Biochemist: The target is the protein with UniProt accession Q58428: SGGKDINYIEVNYEIKKGSLFPPGFVDCNENISYNDEVVLIKDDTFLGIGRALMSGFEMKKAKHGALVNIRNVKS

The starting antibody Fv, numbered sequentially along each chain, is: VH: QITLKESGPTLVKPTQTLTLTCSFSGFSLTTKGMGVGWIRQPPGKALEWLALIRWDDDKHHTTSLKTRLTISKDTSKNQVVLTMTNMDPVDTATYYCARGEDYVATYYFDYWGQGTTVTVSS VL: ELVLTQPPSVSAAPGQKVTISCSGSFANIENNYVSWYQQLPGTAPKLLIYENNKRPSGIPDRFSGSKSGTSATLGITGLQTGDEADYYCGTWDAYKQVYVFGGGTELTVL

Co-folded model of the target and the binder:
Amino acid sequence: SGGKDINYIEVNYEIKKGSLFPPGFVDCNENISYNDEVVLIKDDTFLGIGRALMSGFEMKKAKHGALVNIRNVKS
Amino acid sequence: QITLKESGPTLVKPTQTLTLTCSFSGFSLTTKGMGVGWIRQPPGKALEWLALIRWDDDKHHTTSLKTRLTISKDTSKNQVVLTMTNMDPVDTATYYCARGEDYVATYYFDYWGQGTTVTVSS
Amino acid sequence: ELVLTQPPSVSAAPGQKVTISCSGSFANIENNYVSWYQQLPGTAPKLLIYENNKRPSGIPDRFSGSKSGTSATLGITGLQTGDEADYYCGTWDAYKQVYVFGGGTELTVL
């Protein structure tokens, strides 16, 4: 399926449960909406699942505050 | 010793623009993680956060007043300036500036000025 | 409408314990650090608790903070008459990209 239809969040580190903050963020589907379920990836590898704290458009601009609540991390 | 002090007019007329200056010492807004915020408090009422400017010049403003507020800094003078347009009697308040420290992109205000009271009256 | 909800007032006798609640949301309290501020009558606010439960230098350990889900709590033990003040919670709201304070709680020591 098309990648742009998936609520992905690309990160630059190995995640753990908690909040994703801007320093760990790389890119995302800008069509994500607040409270959406999102998938976290690094180098095209699935890392876990989270809930969005803002739209994907705003995530790409944000320099402060939590972006995603990371709920589950792949073991 | 970290200190902050607010200065500006104490009386403005409705529709006028208020300009407040925060002069601080003991830290620099060139230091990563530092910010200065403005908070106001109408007589007998709760604190209301207004705006924040970061060391990297990123800015945030309370949603309801965003079109009326401008915040800027002069790091060589250790000053932050807040401008608020179209003042109204409901804007009568004590205005505080405070240092914000950004741990993991989350602010808290650890040092506050003594505040300056601004009355908006015809 | 306030983003963070606190009881308007609480009271207790000297030596007793009191708690002050602060209710918020997924976008603020749940995912961002909570701070508490004390405002003594006629003075500027002072930082009391940061990062949910840490005390700045000079704040006695009878002041404590905790957080669970979308709610935060300030605890004060060994209550003293000098603790009469307004208490505010504050945190970042990630959705709105703003800082928010609670409505404040007036503590009376009787």
């Amino acid at each position: 399926s098309g990648g742009k239809d998936i609520n992905y969040i690309e990160v630059n580190y190995e995640i753990k449960k908690g909040s994703l903050f801007p320093p760990g963020f790389v890119d995302c589907n800008e069509n994500i909406s607040y409270n959406d379920e999102v998938v976290l990836i690094k180098d095209d590898t699935f890392l876990g699942i989270g809930r969005a704290l803002m739209s994907g458009f705003e995530m790409k601009k944000a320099k402060h505050g939590a972006l995603v609540n990371i709920r589950n991390v792949k073991s | 010793q970290i200190t902050l002090k607010e200065s500006g007019p104490t009386l403005v007329k409705p529709t006028q623009t208020l300009t407040l200056t925060c002069s601080f010492s003991g830290f620099s807004l060139t230091t990563k993680g530092m910010g200065v915020g403005w908070i106001r408090q109408p007589p007998g009422k709760a604190l209301e956060w207004l705006a924040l400017i970061r060391w990297d010049d990123d800015k945030h403003h309370t949603t309801s007043l965003k079109t009326r507020l401008t915040i800027s800094k002069d790091t060589s003078k250790n000053q932050v300036v807040l401008t608020m347009t179209n003042m109204d009697p409901v804007d009568t308040a004590t205005y505080y500036c405070a240092r914000g420290e950004d741990y993991v992109a989350t602010y808290y205000f650890d040092y506050w000025g003594q505040g300056t009271t601004v009355t908006v009256s015809s | 409408e306030l983003v963070l909800t606190q009881p308007p007032s609480v009271s207790a006798a000297p030596g007793q314990k009191v708690t002050i609640s602060c209710s918020g949301s997924f976008a603020n309290i749940e995912n961002n650090y909570v701070s508490w501020y004390q405002q003594l009558p006629g003075t500027a606010p002072k930082l009391l608790i940061y990062e949910n439960n840490k005390r700045p230098s000079g704040i006695p350990d009878r002041f404590s903070g905790s957080k669970s889900g979308t709610s935060a709590t300030l605890g004060i033990t060994g209550l003293q008459t000098g603790d009469e003040a307004d208490y505010y919670c504050g945190t970042w709201d990630a959705y709105k990209q703003v800082y928010v304070f609670g409505g404040g709680t007036e503590l009376t020591v009787l």

Structural biologist: All structures and changes in binding here are predictions, not measurements.

Biochemist: What does light-chain Q97L, in CDR-L3, do to the interaction?

Structural biologist: Nothing notable; predicted binding holds, and the parent stays. Gln97 only grazes target Met54 and His64, and leucine similarly grazes Met54 and Glu58, apparently finding little to bury itself against.

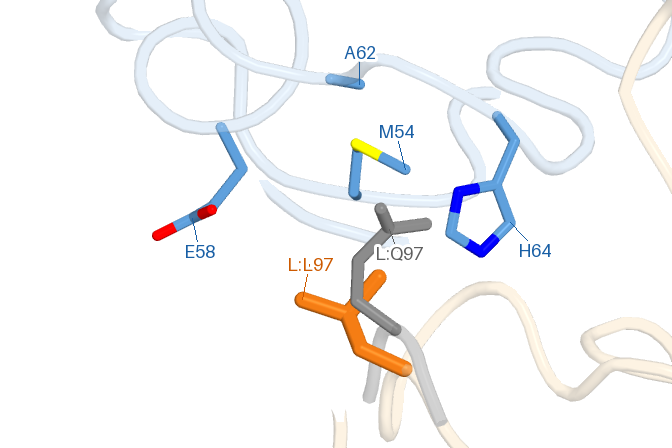
Light-chain Q97L near target Met54, Glu58 and His64, with the old side chain gray, the new one orange and the target blue. In every panel, a dashed line is a polar contact in that particular model; the description keeps to bonds found in a majority of the models.

Biochemist: Is light-chain Q97N likely to gain or lose affinity?

Structural biologist: It is predicted to lose a great deal. No reliable complex emerges, and the glutamine's faint contacts don't explain why a shorter amide fares so much worse than leucine.

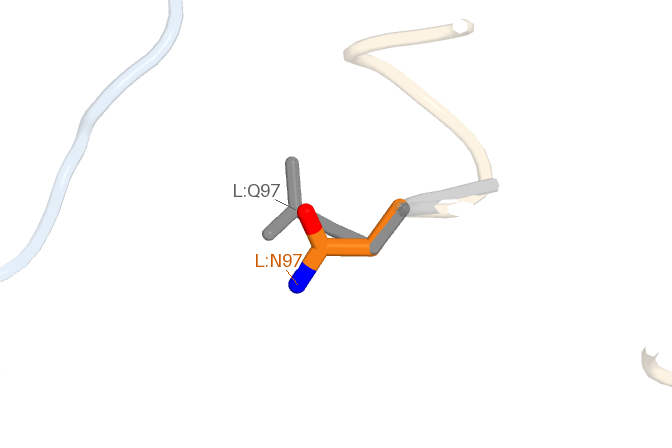
Light-chain Q97N, with the parent overlaid on the new pose and no target residue close enough to draw.

Biochemist: Does light-chain Q97R hurt or help?

Structural biologist: It helps predicted binding slightly, and this candidate becomes the parent. Arginine's long, positive side chain forms a salt bridge with Glu58 on a target helix, which neutral residues cannot do. Heavy-chain Arg54 and His60 also pick up contacts with target His64.

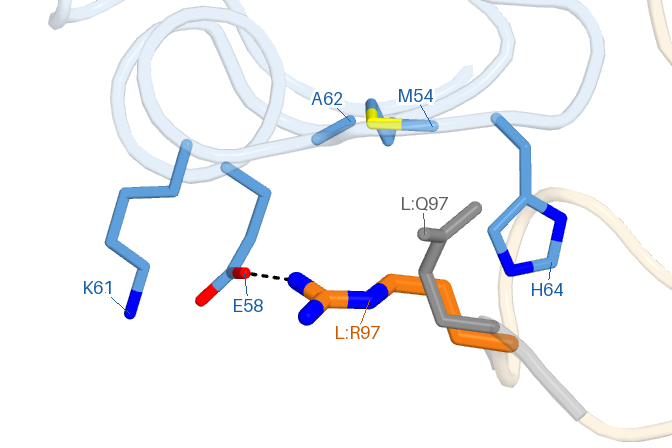
Light-chain Q97R near target Met54, Glu58, Lys61 and His64.

Biochemist: Is the interaction likely to be reinforced by heavy-chain R54E, in CDR-H2?

Structural biologist: No, it is predicted to stay about the same, so Arg54 remains. Arginine rests against target His64, whereas glutamate hydrogen-bonds to it. Heavy-chain Asp58 gains a salt bridge with target Lys63, but light-chain Asn31 loses its hydrogen bond to target Asn69, so the changes may cancel.

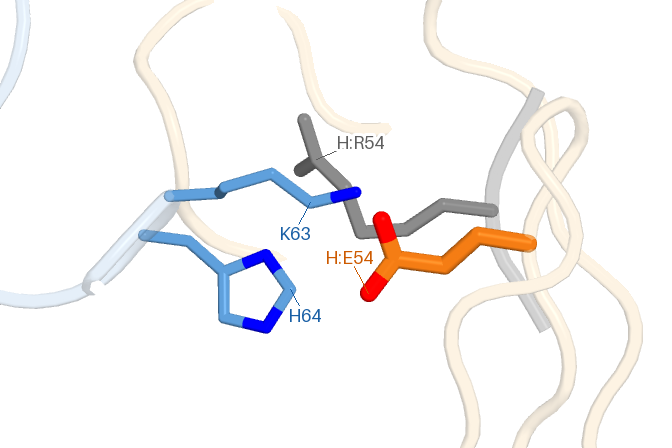
Heavy-chain R54E beside target Lys63 and His64.

Biochemist: How does heavy-chain H60Y, also in CDR-H2, compare with the parent?

Structural biologist: Its predicted affinity falls short. His60 hydrogen-bonds to target His64, which tyrosine only brushes here. Heavy-chain Arg54 and Asp58 also lose their packing against that target loop, and heavy-chain Ala105 loses its backbone hydrogen bond with target Gly65. New bonds from the CDR-H3 backbone to His64 apparently don't compensate.

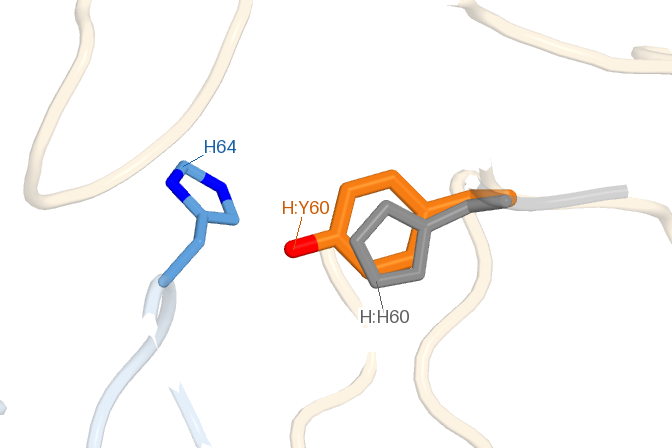
Heavy-chain H60Y beside target His64.

Biochemist: What does heavy-chain D56F, in the same CDR, do?

Structural biologist: It greatly loosens the modelled interaction, leaving no dependable pose. Asp56 has only marginal contact with target Lys63, too little to explain this directly. A bulky hydrophobic ring may suit the lysine's surroundings less than a negative charge does.

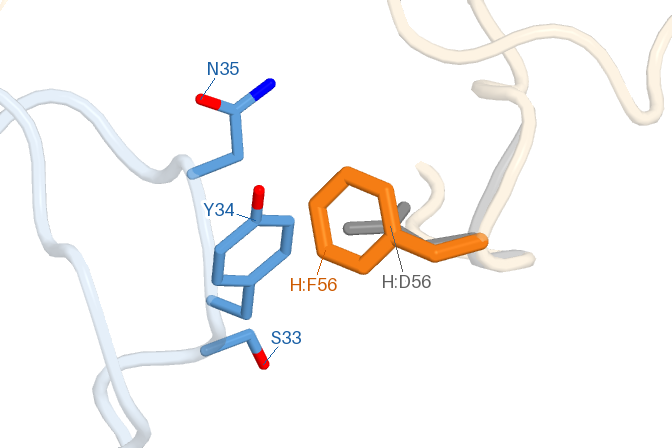
Heavy-chain D56F near target Ser33, Tyr34 and Asn35, with the parent overlaid on the new pose.

Biochemist: Would heavy-chain R54D gain or lose affinity?

Structural biologist: It is predicted to gain, and becomes the parent. Aspartate replaces arginine's packing with a hydrogen bond to target His64. Heavy-chain Asp102 also gains a hydrogen bond to that histidine, while heavy-chain His60 loses its own. Glutamate offers the same charge without the benefit, so the shorter reach probably matters.

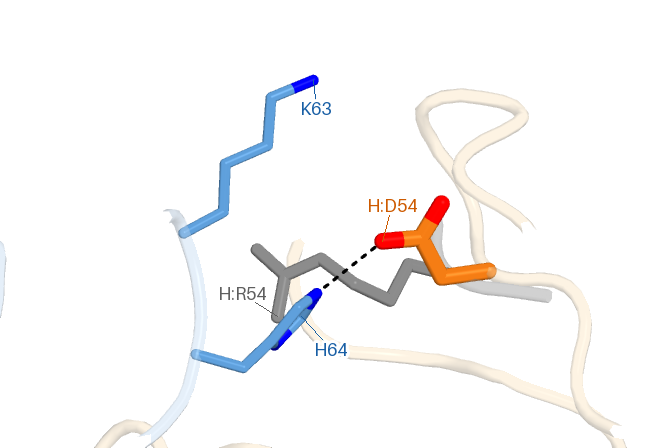
Heavy-chain R54D beside target Lys63 and His64.

Biochemist: Does light-chain W92L/A94Y, in CDR-L3, help or hurt?

Structural biologist: It hurts badly in the prediction, which yields no convincing complex. Trp92 lies against target His64 and Gly65, while Ala94 skims target Leu53, Met54 and Ala66. Losing the broad indole could remove support, or tyrosine could crowd the site; this pair doesn't separate the effects.

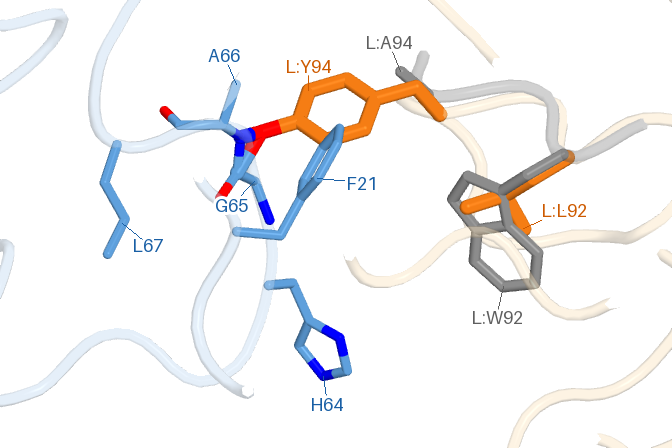
Light-chain W92L/A94Y near target Phe21, His64, Gly65 and Ala66, with the parent overlaid on the new pose.

Biochemist: Is light-chain N31Y/N32S, in CDR-L1, likely to reinforce the interaction?

Structural biologist: No, predicted binding is severely undermined, and the antibody's placement becomes uncertain. In the parent, Asn31 hydrogen-bonds to target Ser19 and Asn69, and Asn32 to the backbone of target Ala66. A bulky ring and a shorter serine may disrupt that network, though neither can be blamed alone.

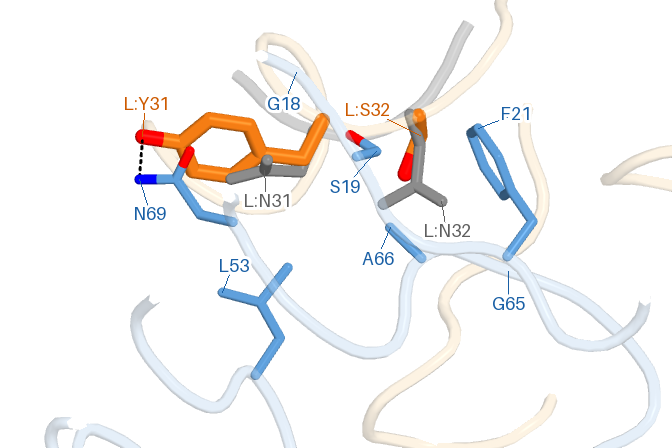
Light-chain N31Y/N32S near target Ser19, Leu53, Ala66 and Asn69.

Biochemist: How does light-chain N31V/A94Y compare with the parent?

Structural biologist: It falls short in computed affinity. Val31 keeps the backbone hydrogen bond to target Ser19, but cannot make asparagine's side-chain bonds to Ser19 and Asn69. Tyr94 presses against target Leu53 more than alanine does. Elsewhere, heavy-chain Asp54 loses its bond to target His64, and light-chain Tyr95 its contact with target Tyr34. The added packing seems a poor trade.

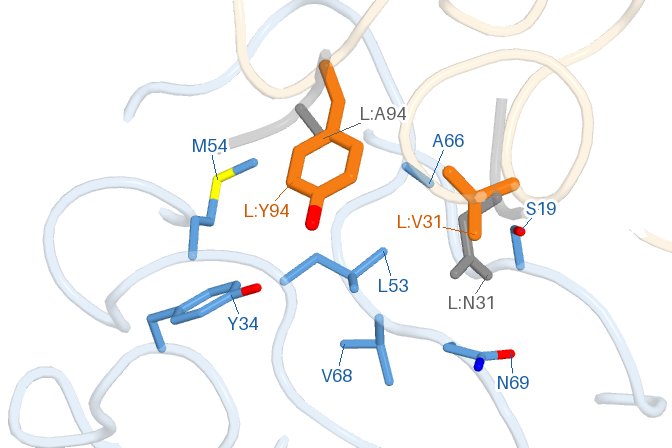
Light-chain N31V/A94Y near target Ser19, Tyr34, Leu53, Ala66 and Asn69.

Biochemist: What does heavy-chain H60Y/light-chain A94S do to the interaction?

Structural biologist: It tightens the predicted interaction greatly, and both edits carry forward. Where the old residues make only glancing contact, heavy-chain Tyr60 sits against target His64, and light-chain Ser94 hydrogen-bonds to the backbone of target Ala66. Heavy-chain Asp58 gains a salt bridge with target Lys63, although light-chain Arg97 now lies near the like-charged target Lys61.

H60Y alone is unfavorable in the earlier parent, so the gain may come from serine's small hydroxyl, from tyrosine fitting better alongside heavy-chain Asp54, or both.

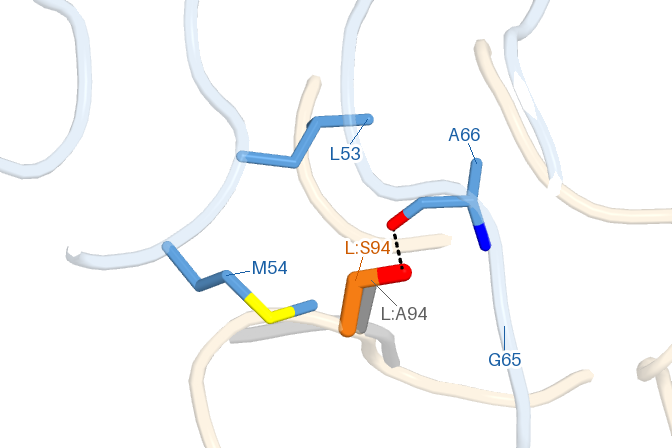
Light-chain A94S near target Leu53, Met54, Gly65 and Ala66.

Biochemist: Is heavy-chain Y60H/D102K likely to gain or lose affinity?

Structural biologist: A large loss is predicted, with no trustworthy pose. The pair removes both the Tyr60 ring resting on target His64 and the CDR-H3 Asp102 that hydrogen-bonds to it. Lysine reverses the charge and cannot accept a hydrogen bond, which plausibly contributes, but its effect isn't isolated.

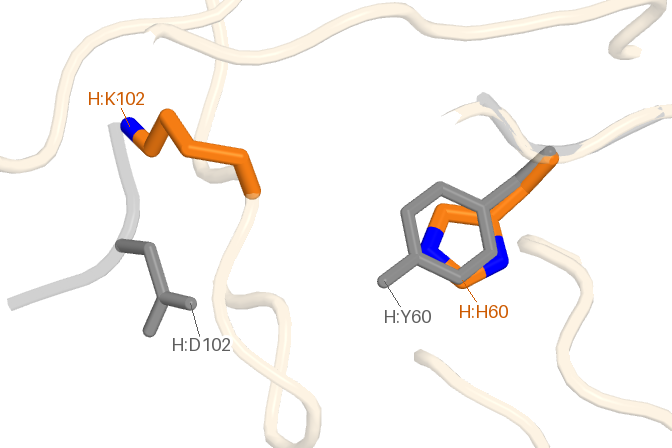
Heavy-chain Y60H/D102K, with the parent overlaid on the new pose and no target residue close enough to draw.

Biochemist: Does light-chain A27L, in CDR-L1, hurt or help?

Structural biologist: It hurts predicted binding greatly. Alanine contacts target Tyr34, and leucine reaches target Leu53 as well. However, light-chain Phe26 loses its contact with Tyr34, and heavy-chain Asp56 and Ala105 lose their packing with target Lys63 and Pro22, respectively. The extra bulk may shift the fit, though these changes hardly explain so large a drop.

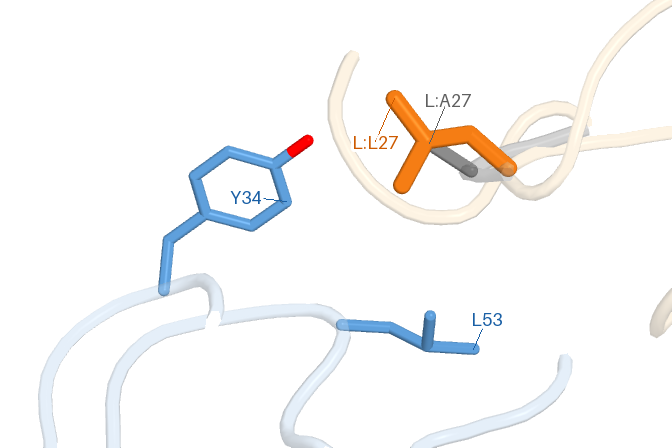
Light-chain A27L beside target Tyr34 and Leu53.

Biochemist: Is the interaction likely to be reinforced by light-chain N31S?

Structural biologist: No, it is predicted to be left much as it is, and the parent stays. Serine loses asparagine's side-chain bond to target Ser19, but keeps the backbone bond, the contact with target Leu53 and a hydrogen bond to target Asn69. A small polar residue seems sufficient.

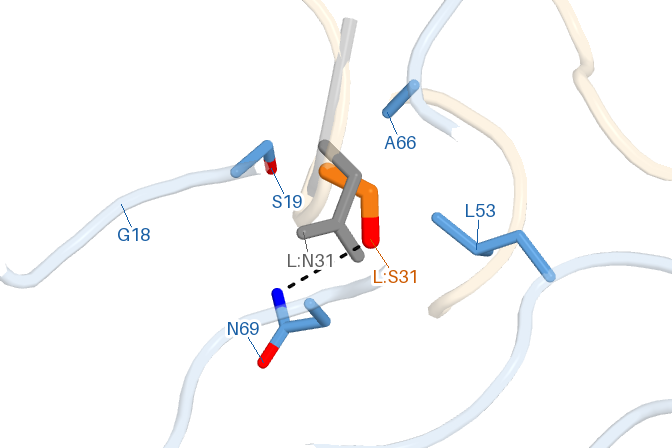
Light-chain N31S near target Ser19, Leu53 and Asn69.

Biochemist: Which candidate ranks highest overall?

Structural biologist: The one with heavy-chain R54D/H60Y and light-chain A94S/Q97R. It is predicted to bind far better than the start, with a confidently modelled interface: VH: QITLKESGPTLVKPTQTLTLTCSFSGFSLTTKGMGVGWIRQPPGKALEWLALIDWDDDKYHTTSLKTRLTISKDTSKNQVVLTMTNMDPVDTATYYCARGEDYVATYYFDYWGQGTTVTVSS VL: ELVLTQPPSVSAAPGQKVTISCSGSFANIENNYVSWYQQLPGTAPKLLIYENNKRPSGIPDRFSGSKSGTSATLGITGLQTGDEADYYCGTWDSYKRVYVFGGGTELTVL

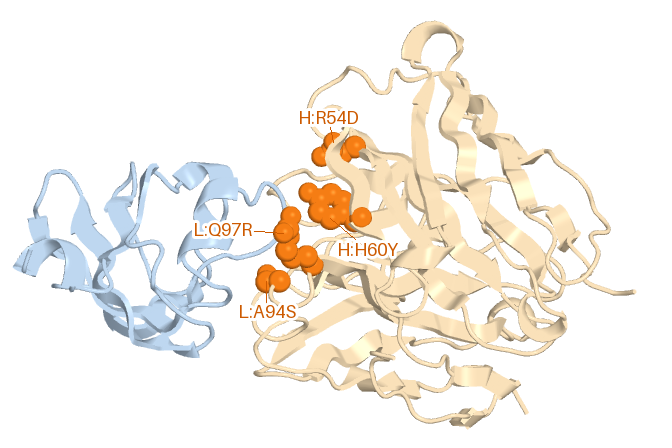
The whole complex, with the target pale blue, the antibody pale orange, and heavy-chain R54D/H60Y and light-chain A94S/Q97R as orange spheres.

Biochemist: What does this target want from a binder?

Structural biologist: The predictions favor surrounding the target's Lys63–Ala66 loop with acids and aromatic rings. Heavy-chain Asp54 and Asp102 hydrogen-bond to target His64, while heavy-chain Trp55, Tyr60 and Tyr107 and light-chain Trp92 enclose it. Heavy-chain Asp56 and Asp58 pair with target Lys63, and heavy-chain Val104 and Ala105 offer compact hydrophobic surfaces to target Phe21.

On the light chain, they favor small polar residues: Asn32 and Ser94 for the backbone of target Ala66, and asparagine or serine at 31 for target Ser19 and Asn69. Light-chain Phe26 and Tyr95 supply rings against target Tyr34, and light-chain Arg97 adds a slight benefit opposite target Glu58.

They disfavor leucine at light-chain 27, asparagine at light-chain 97 and phenylalanine at heavy-chain 56. Tyrosine at light-chain 94 and replacing light-chain Trp92, light-chain Asn32 or heavy-chain Asp102 also look risky, as do tyrosine and valine at light-chain 31, though all appear only in paired edits. Heavy-chain Tyr60 is favored here only in the company of heavy-chain Asp54 and light-chain Ser94.